Editing a minibinder against WcaF

The target is WcaF, a putative colanic acid biosynthesis acetyltransferase from Pseudomonadota, or possibly one domain of it. The site lies near the start of this sequence, where loops lead into a short strand.

Target: MLKRFGAQIHPTAIVRGSVRIWWPGNLVMGQHASMGPGVLCYNVANVTLGDFSIVSQRAHLCTGTHDVDDEDFPLVSLPITIQANAWIAAEAFVGPGVAVGEGAVLGARAVAARTLLPWTIYVGNPAKPVRLRHAAGTV

Starting binder, 64 residues: MYYYAEKDDDGNVEASIYDEDYDYSVSFYFNEDFDPDDFEAGYDDDLDRYYARMGDDEFYFRRQ

In silico complex, binder last:
């Protein structure tokens, strides 16, 4: 018996056109999570998008790298987690093993190589925090 | 709409969905031991969603 709604991709999730996914079996998308046009989801390891998260057009979720200190130059893959309400803006890059905290924002064309704190706005390469994001009833 | 999958000379599989009525596509590109003939995709009118089947995995998604 085939599953009508895979446990990995919530029925309300949106995958826009020209999105490229390495392996859909390694992808989880929560309620109302979305990938914008041309997103590259290089998910050799797991990629998880939390509820209401947005990955904007041509952003790159890259779980893979190579160990440059090993003479065989092996592929190393580490998962990416994008928590609920987080926003990866257009053309941003999220590197292997990065956890993007709830409500965090990675600005357009920014490069995240480390965990991003919740409700915090990051810009640049390497991404640096520039301010807190306002949630309802907070500053 | 149409879909296809093929294996390149290096053993990588590219599997794609195209819906020309909406200028829409989604593709998968992976290096697994996967028979391209096992890729199925289409549009489920009852669910108002695309579906893709890849081995034991099946998922549904919206274009908007």
């Amino acid at each position: 018996m085939l599953k009508r709604f895979g446990a990995q991709i919530h029925p309300t999730a949106i995958v826009r056109g020209s999105v490229r996914i390495w392996w859909p079996g390694n992808l989880v998308m929560g309620q109302h999570a979305s990938m914008g046009p041309g997103v590259l989801c290089y998910n050799v390891a797991n990629v998880t998008l939390g509820d209401f998260s947005i990955v904007s057009q041509r952003a790159h979720l890259c779980t893979g790298t190579h160990d440059v200190d090993d003479e065989d130059f092996p592929l190393v893959s580490l998962p990416i987690t994008i928590q609920a309400n987080a926003w990866i803006a257009a053309e941003a890059f999220v590197g292997p093993g990065v956890a993007v905290g709830e409500g965090a924002v990675l600005g357009a064309r920014a490069v995240a190589a480390r965990t991003l704190l919740p409700w915090t706005i990051y810009v640049g390469n390497p991404a640096k925090p520039v301010r807190l994001r306002h949630a309802a009833g907070t500053v | 709409m149409y879909y296809y999958a093929e294996k390149d000379d290096d053993g990588n599989v590219e599997a794609s969905i195209y819906d020309e009525d909406y200028d829409y596509s989604v593709s998968f590109y992976f290096n697994e031991d996967f028979d391209p003939d096992d890729f199925e995709a289409g549009y489920d009118d009852d669910l108002d969603r695309y579906y893709a089947r890849m081995g034991d995995d099946e998922f549904y998604f919206r274009r908007q």

Initially, the binder's third strand runs alongside the target, with S25, S27 and Y29 making backbone hydrogen bonds to target S18, V19 and I21. Other binder residues reach target P11 through G17 on one side and W22 through P24 on the other. All structures and binding outcomes here are computer predictions, not measurements. Every edit is to the binder, and each round builds on the best design so far, the incumbent.

Round 1. The edits are Y24->H, V26->Y, Y60->W and F61->D. The variant is predicted to bind far less tightly than the incumbent, and it has no reliable pose. In the incumbent, Y24 hydrogen-bonds to the target's V15 backbone and rests against R16 and G17, while F61 also touches V15. A shorter histidine or a charged aspartate could disturb that patch, but the larger rings at 26 and 60 are suspects too.

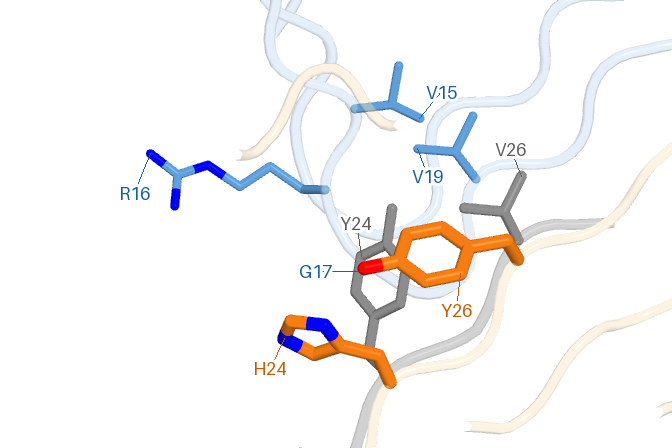
Y24->H and V26->Y laid onto the earlier design's pose near target V15, R16, G17 and V19, with old side chains gray, new ones orange and target residues blue. The close-ups each come from a single predicted structure, whose polar contacts are dashed; the text follows the consensus of the predictions, so the two can differ.

Round 2. S25->I, V26->I, F30->H and R62->D against the incumbent, in predicted binding: a large advantage to the incumbent. The variant cannot be placed with confidence. Binder R62 normally contacts target T12 and pairs backbones with V15, and F30 lies against target W22 and W23. Reversing a charge and making a ring more polar are both plausible costs, though neither is tested alone.

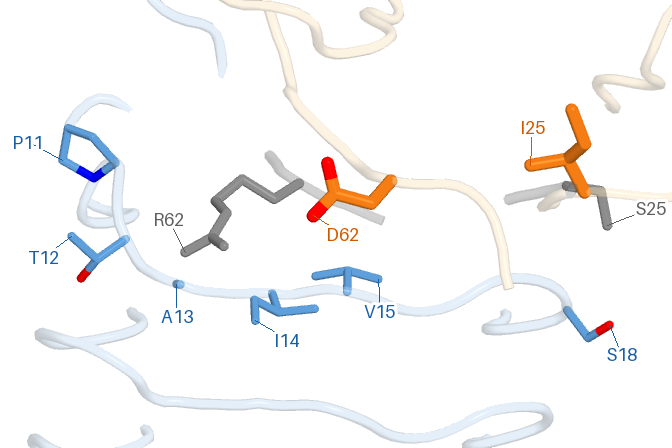
R62->D and S25->I near target P11 through V15 and S18.

Round 3. After N31->M, L47->I, Y60->W and F61->G, the binder is expected to lose much affinity relative to the incumbent. Its pose is uncertain. Glycine removes the ring that meets target V15 and may loosen the binder's sixth strand. The edits also replace N31, which touches target W22, so blame cannot be assigned.

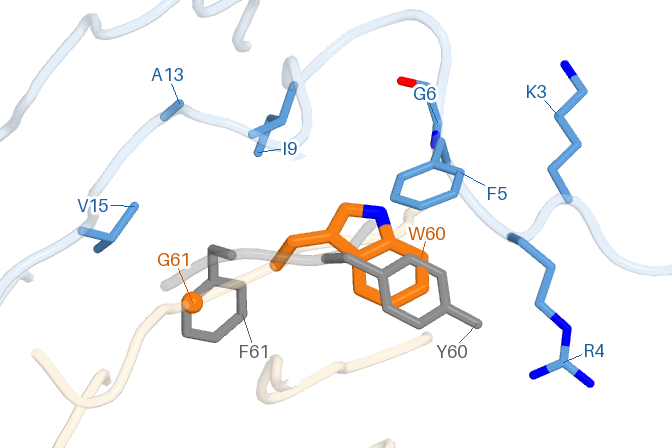
Y60->W and F61->G laid onto the earlier design's pose near target F5, I9, A13 and V15.

Round 4. With D57->E, the binder may well bind about as before. The aspartate, in the sixth strand, only grazes target W23, and the glutamate grazes R4 and W23. Keeping the charge while lengthening a peripheral side chain seems to change little. The incumbent stays.

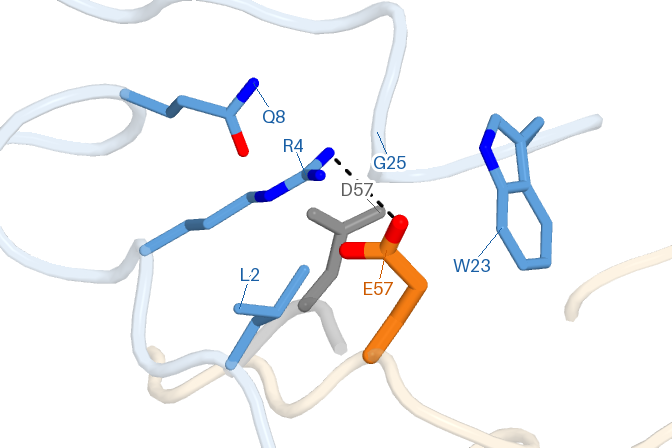
D57->E near target R4, Q8, W23 and G25.

Round 5. The complex with the D57->S variant is predicted to be weaker than the incumbent's. No dependable pose emerges. Serine drops the negative charge, but the aspartate's faint contact with target W23 does not explain the loss.

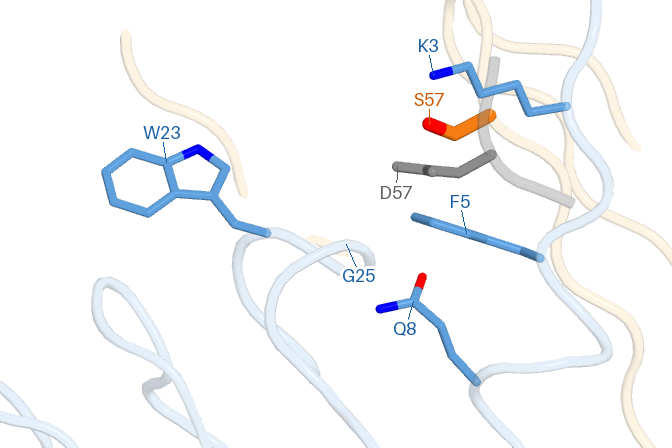
D57->S near target K3, F5, W23 and G25.

Round 6. Y24->F, S27->P, F28->L and D44->S against the incumbent: the predicted advantage goes heavily to the incumbent. The variant's placement is unresolved. Binder S27 pairs with target V19 and I21, and proline lacks the backbone NH that such pairing uses. That makes it a natural suspect, but Y24 also loses its hydroxyl, and F28 loses the ring that meets target I21 and P24.

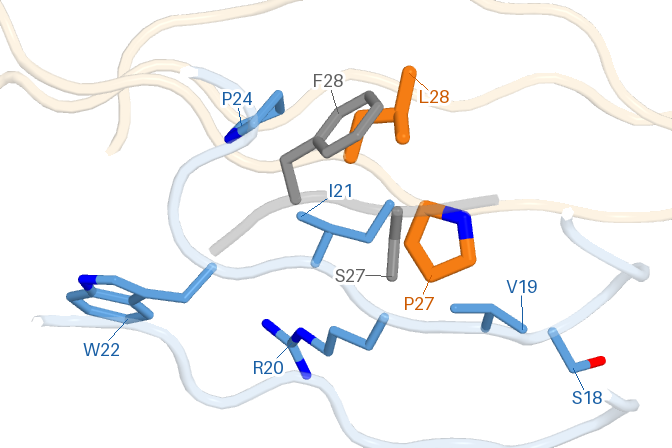
S27->P and F28->L near target S18 through W22 and P24.

Round 7. After S25->F, the binder shows a large predicted loss of affinity. The serine pairs with target S18 through its backbone, which phenylalanine could in principle do too, yet the variant finds no convincing pose. A rigid, nonpolar ring may suit this spot poorly, though the contacts do not establish why.

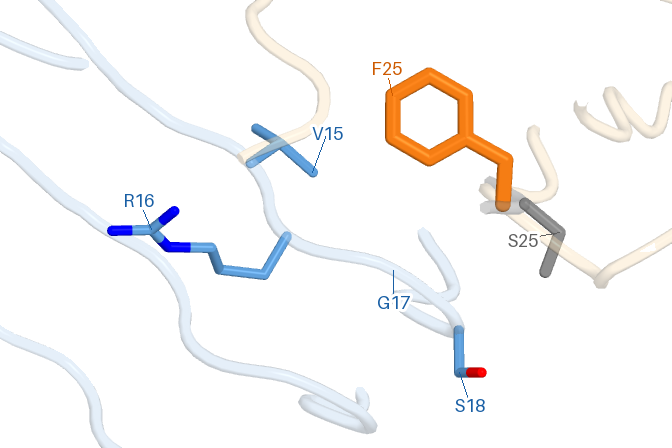
S25->F near target V15 through S18.

Round 8. With Y24->M, the binder is expected to bind much less avidly, and its pose is unreliable. Methionine has neither a hydroxyl to offer the target's V15 backbone nor a flat ring to lay against R16 and G17. Since this edit comes alone, it suggests that hydrophobic bulk cannot stand in for the tyrosine.

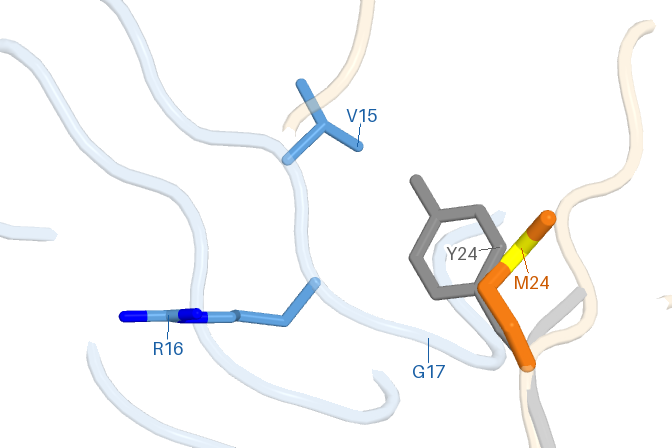
Y24->M near target V15, R16 and G17.

Round 9. The variant carrying S25->Y, F28->M, F59->Y and Q64->L is predicted to bind less tightly than the incumbent. Binder Y25 keeps the backbone bond to target S18, so a ring there does not always prevent pairing. Y59 touches target G25 as well as P24, but M28 keeps only P24 and gives up I21. Binder F30 and N31 also shift away from target W22. The lost packing may outweigh the gains, with no single edit shown to be responsible.

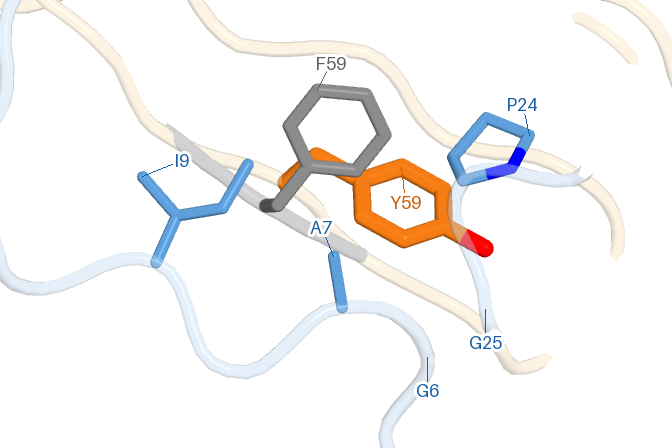
F59->Y near target G6, A7, I9, P24 and G25.

Round 10. N31->P against the incumbent, in predicted binding: advantage to the variant, which becomes the incumbent. In the loop after the binder's third strand, proline meets target W23 where asparagine met W22. Binder F30 trades both tryptophans for target P24, and M54 leaves W23, while V26 gains target V19 and D57 gains F5. Proline stacks well against aromatic rings and stiffens a loop, and either property could help here.

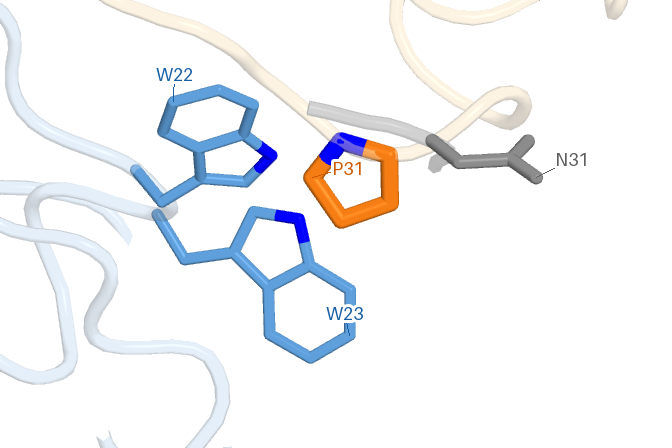
N31->P beside target W22 and W23.

Round 11. After S27->T, the binder shows a predicted gain in affinity, and the edit is carried forward. Threonine keeps the backbone bonds to target V19 and I21 and adds contact with R20, while binder V26 moves from target V19 to V15. The extra methyl group probably supplies the new packing, and a beta-branched residue also suits a strand.

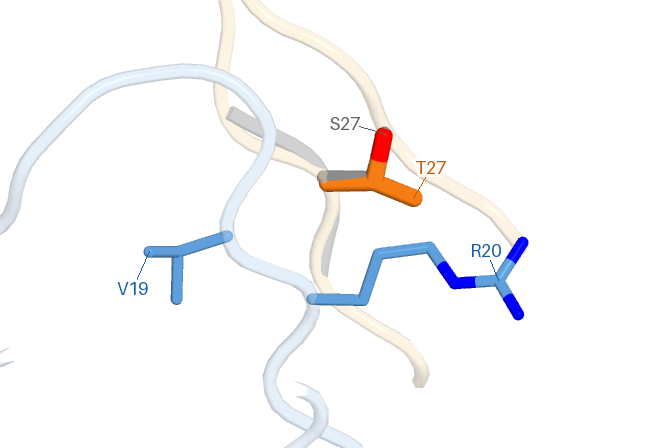
S27->T beside target V19 and R20.

Round 12. With D57->G, the binder may well bind about as avidly as the incumbent, which stays. The aspartate now rests against target F5, whereas glycine hardly reaches it. New contacts from binder F59 to target I9 and from R62 to T12 may compensate. In this background the charge appears dispensable, so the serine result in round 5 cannot be read as a general need for an acid.

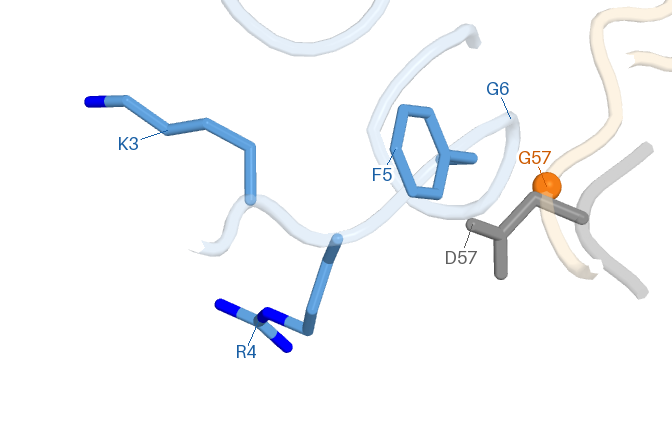
D57->G near target K3 through G6.

Round 13. The complex with the Y24->D variant is predicted to be much weaker than the incumbent's. Aspartate keeps contact with target G17 but loses both the hydrogen bond to V15 and the packing against R16. Binder F59 also loses target A7, while R62 gains I14. An acid near an arginine might look attractive, but no salt bridge appears. As with methionine, the likely problem is the missing ring and the hydroxyl at its tip.

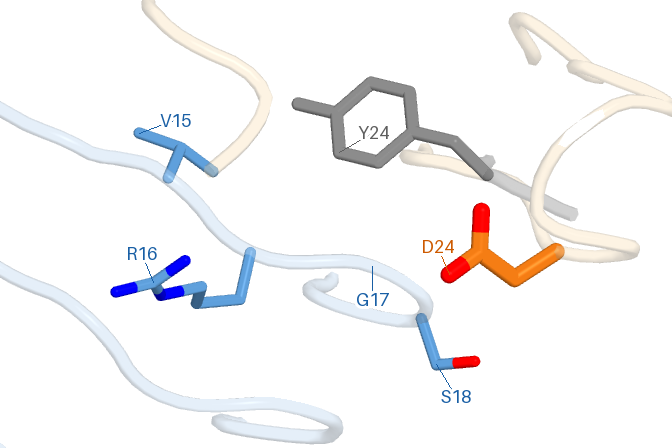
Y24->D near target V15 through S18.

Round 14. Y29->I, F34->L, R49->M and Q64->D against the incumbent: the predicted advantage goes to the variant, and all four edits are carried forward. I29 still touches target W22 but leaves R20, and its backbone pairs with I21 and W23 instead of I21 and W22. L34 keeps target F5, M49 keeps P11 without arginine's hydrogen bond, and D64 remains peripheral. Elsewhere, binder F30 gains target F5, the R63 backbone bonds to target R16, and F61 loses V15. The adjusted pairing may help, but the credit belongs to the set.

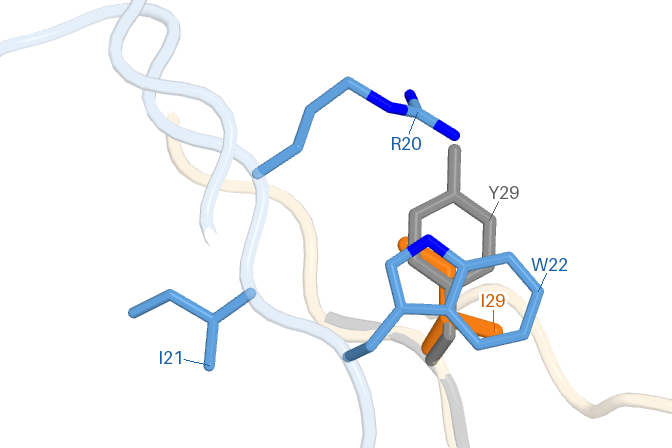
Y29->I beside target R20, I21 and W22.

Round 15. After V26->Q, the binder is expected to lose affinity, so the edit is dropped. Glutamine hydrogen-bonds to the backbones of target R16 and V19 and touches V19, and binder S25 adds a bond to target S18. However, valine's contact with target V15 disappears. Polar groups must shed water to bond at an interface, so the new bonds may not repay the loss of compact hydrophobic packing.

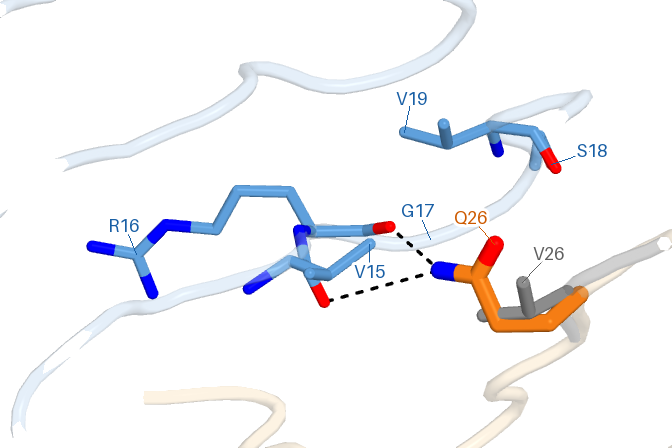
V26->Q near target V15 through V19.

Round 16. With R63->M, the binder is predicted to bind far less avidly. In the incumbent, this tail residue's backbone hydrogen-bonds to target R16, whereas methionine merely brushes V15. Binder V26 also slips from target V15 to V19, and F61 picks up I9. Because the lost bond comes from the backbone, arginine's role may be indirect, perhaps holding the tail in position.

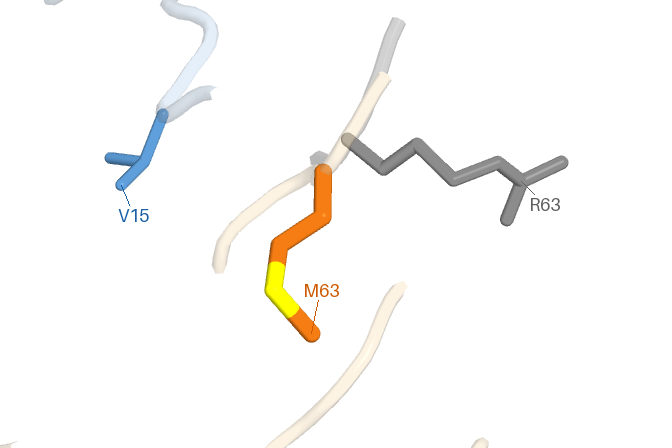
R63->M near target V15.

Round 17. The S25->R variant is predicted to bind about as tightly as the incumbent, which stays. Arginine keeps the backbone bond to target S18 and adds nothing new. Size alone therefore seems a poor explanation for round 7. A flexible, charged chain may escape toward solvent more comfortably than phenylalanine, although the surrounding design has changed since then.

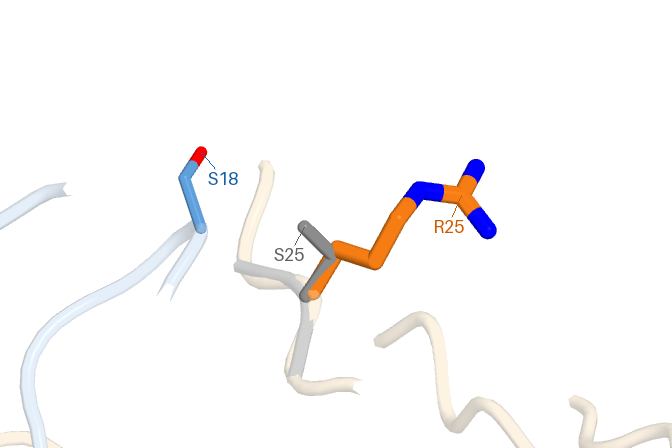
S25->R beside target S18.

Round 18. E14->Q, T27->S, P31->G and F59->M against the incumbent, in predicted binding: a large advantage to the incumbent. Q14 loses the salt bridge to target R20, G31 nearly lets go of W23, and binder F30, L34 and D57 lose their hold on target F5. M59 gives up target G6 but reaches I9 and I21, and binder E58 gains a backbone bond to target A7, evidently without making up the difference. S27 still touches target R20, so that contact alone may not explain threonine's earlier benefit. The individual costs cannot be separated.

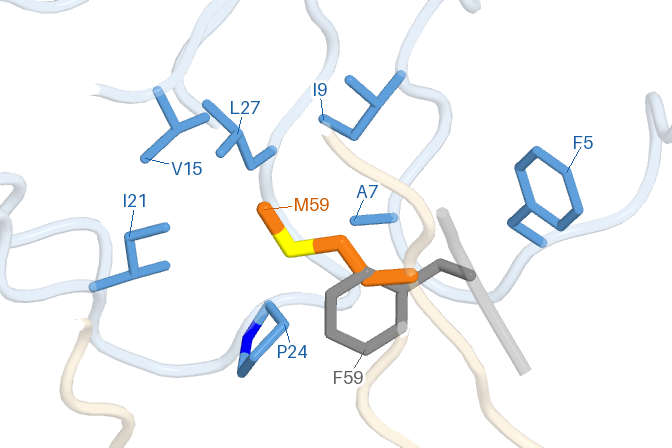
F59->M near target F5, A7, I9, I21 and P24.

The best design overall is the one from round 14, carrying S27->T, Y29->I, N31->P, F34->L, R49->M and Q64->D. It has a confidently modelled interface and is predicted to bind far better than the starting binder.

Final binder: MYYYAEKDDDGNVEASIYDEDYDYSVTFIFPEDLDPDDFEAGYDDDLDMYYARMGDDEFYFRRD

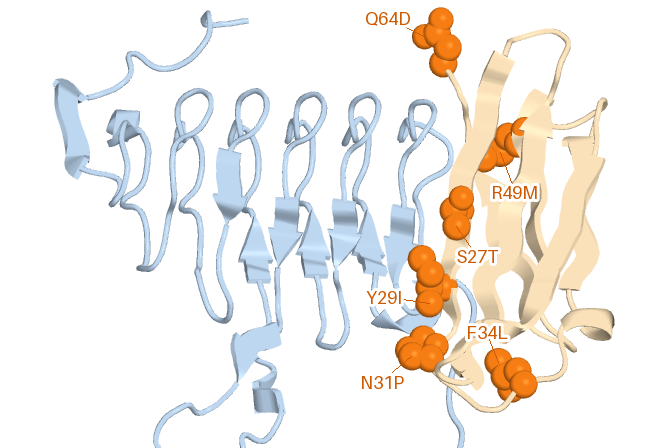
The whole final complex, with the target pale blue, the binder pale orange and side chains that differ from the start as orange spheres.

The predictions favor a binder whose positions 25, 27 and 29 pair backbones with the target between S18 and W23. Along that strand they favor tyrosine at 24 for target V15 through G17, a compact hydrophobic valine at 26, and threonine at 27, followed by proline at 31 against target W23. Position 25 accepts serine or arginine. In the tail, arginine at 63 is preferred over methionine.

Around this core, the favored design covers target F5, I21, W22 and P24 with hydrophobic residues at binder 28, 29, 30, 34 and 59, and meets target P11 with M49. Binder E14 and E32 form salt bridges with target R20 and K3, and R62 pairs with target V15. None of these residues is tested alone, so they are less firmly supported.

The predictions argue against methionine or aspartate at binder 24, phenylalanine at 25, glutamine at 26 and, less explicably, serine at 57. Proline within the pairing strand, glycine at 31 or 61, and loss of the charge at 14 also look risky, though each appears only alongside other edits.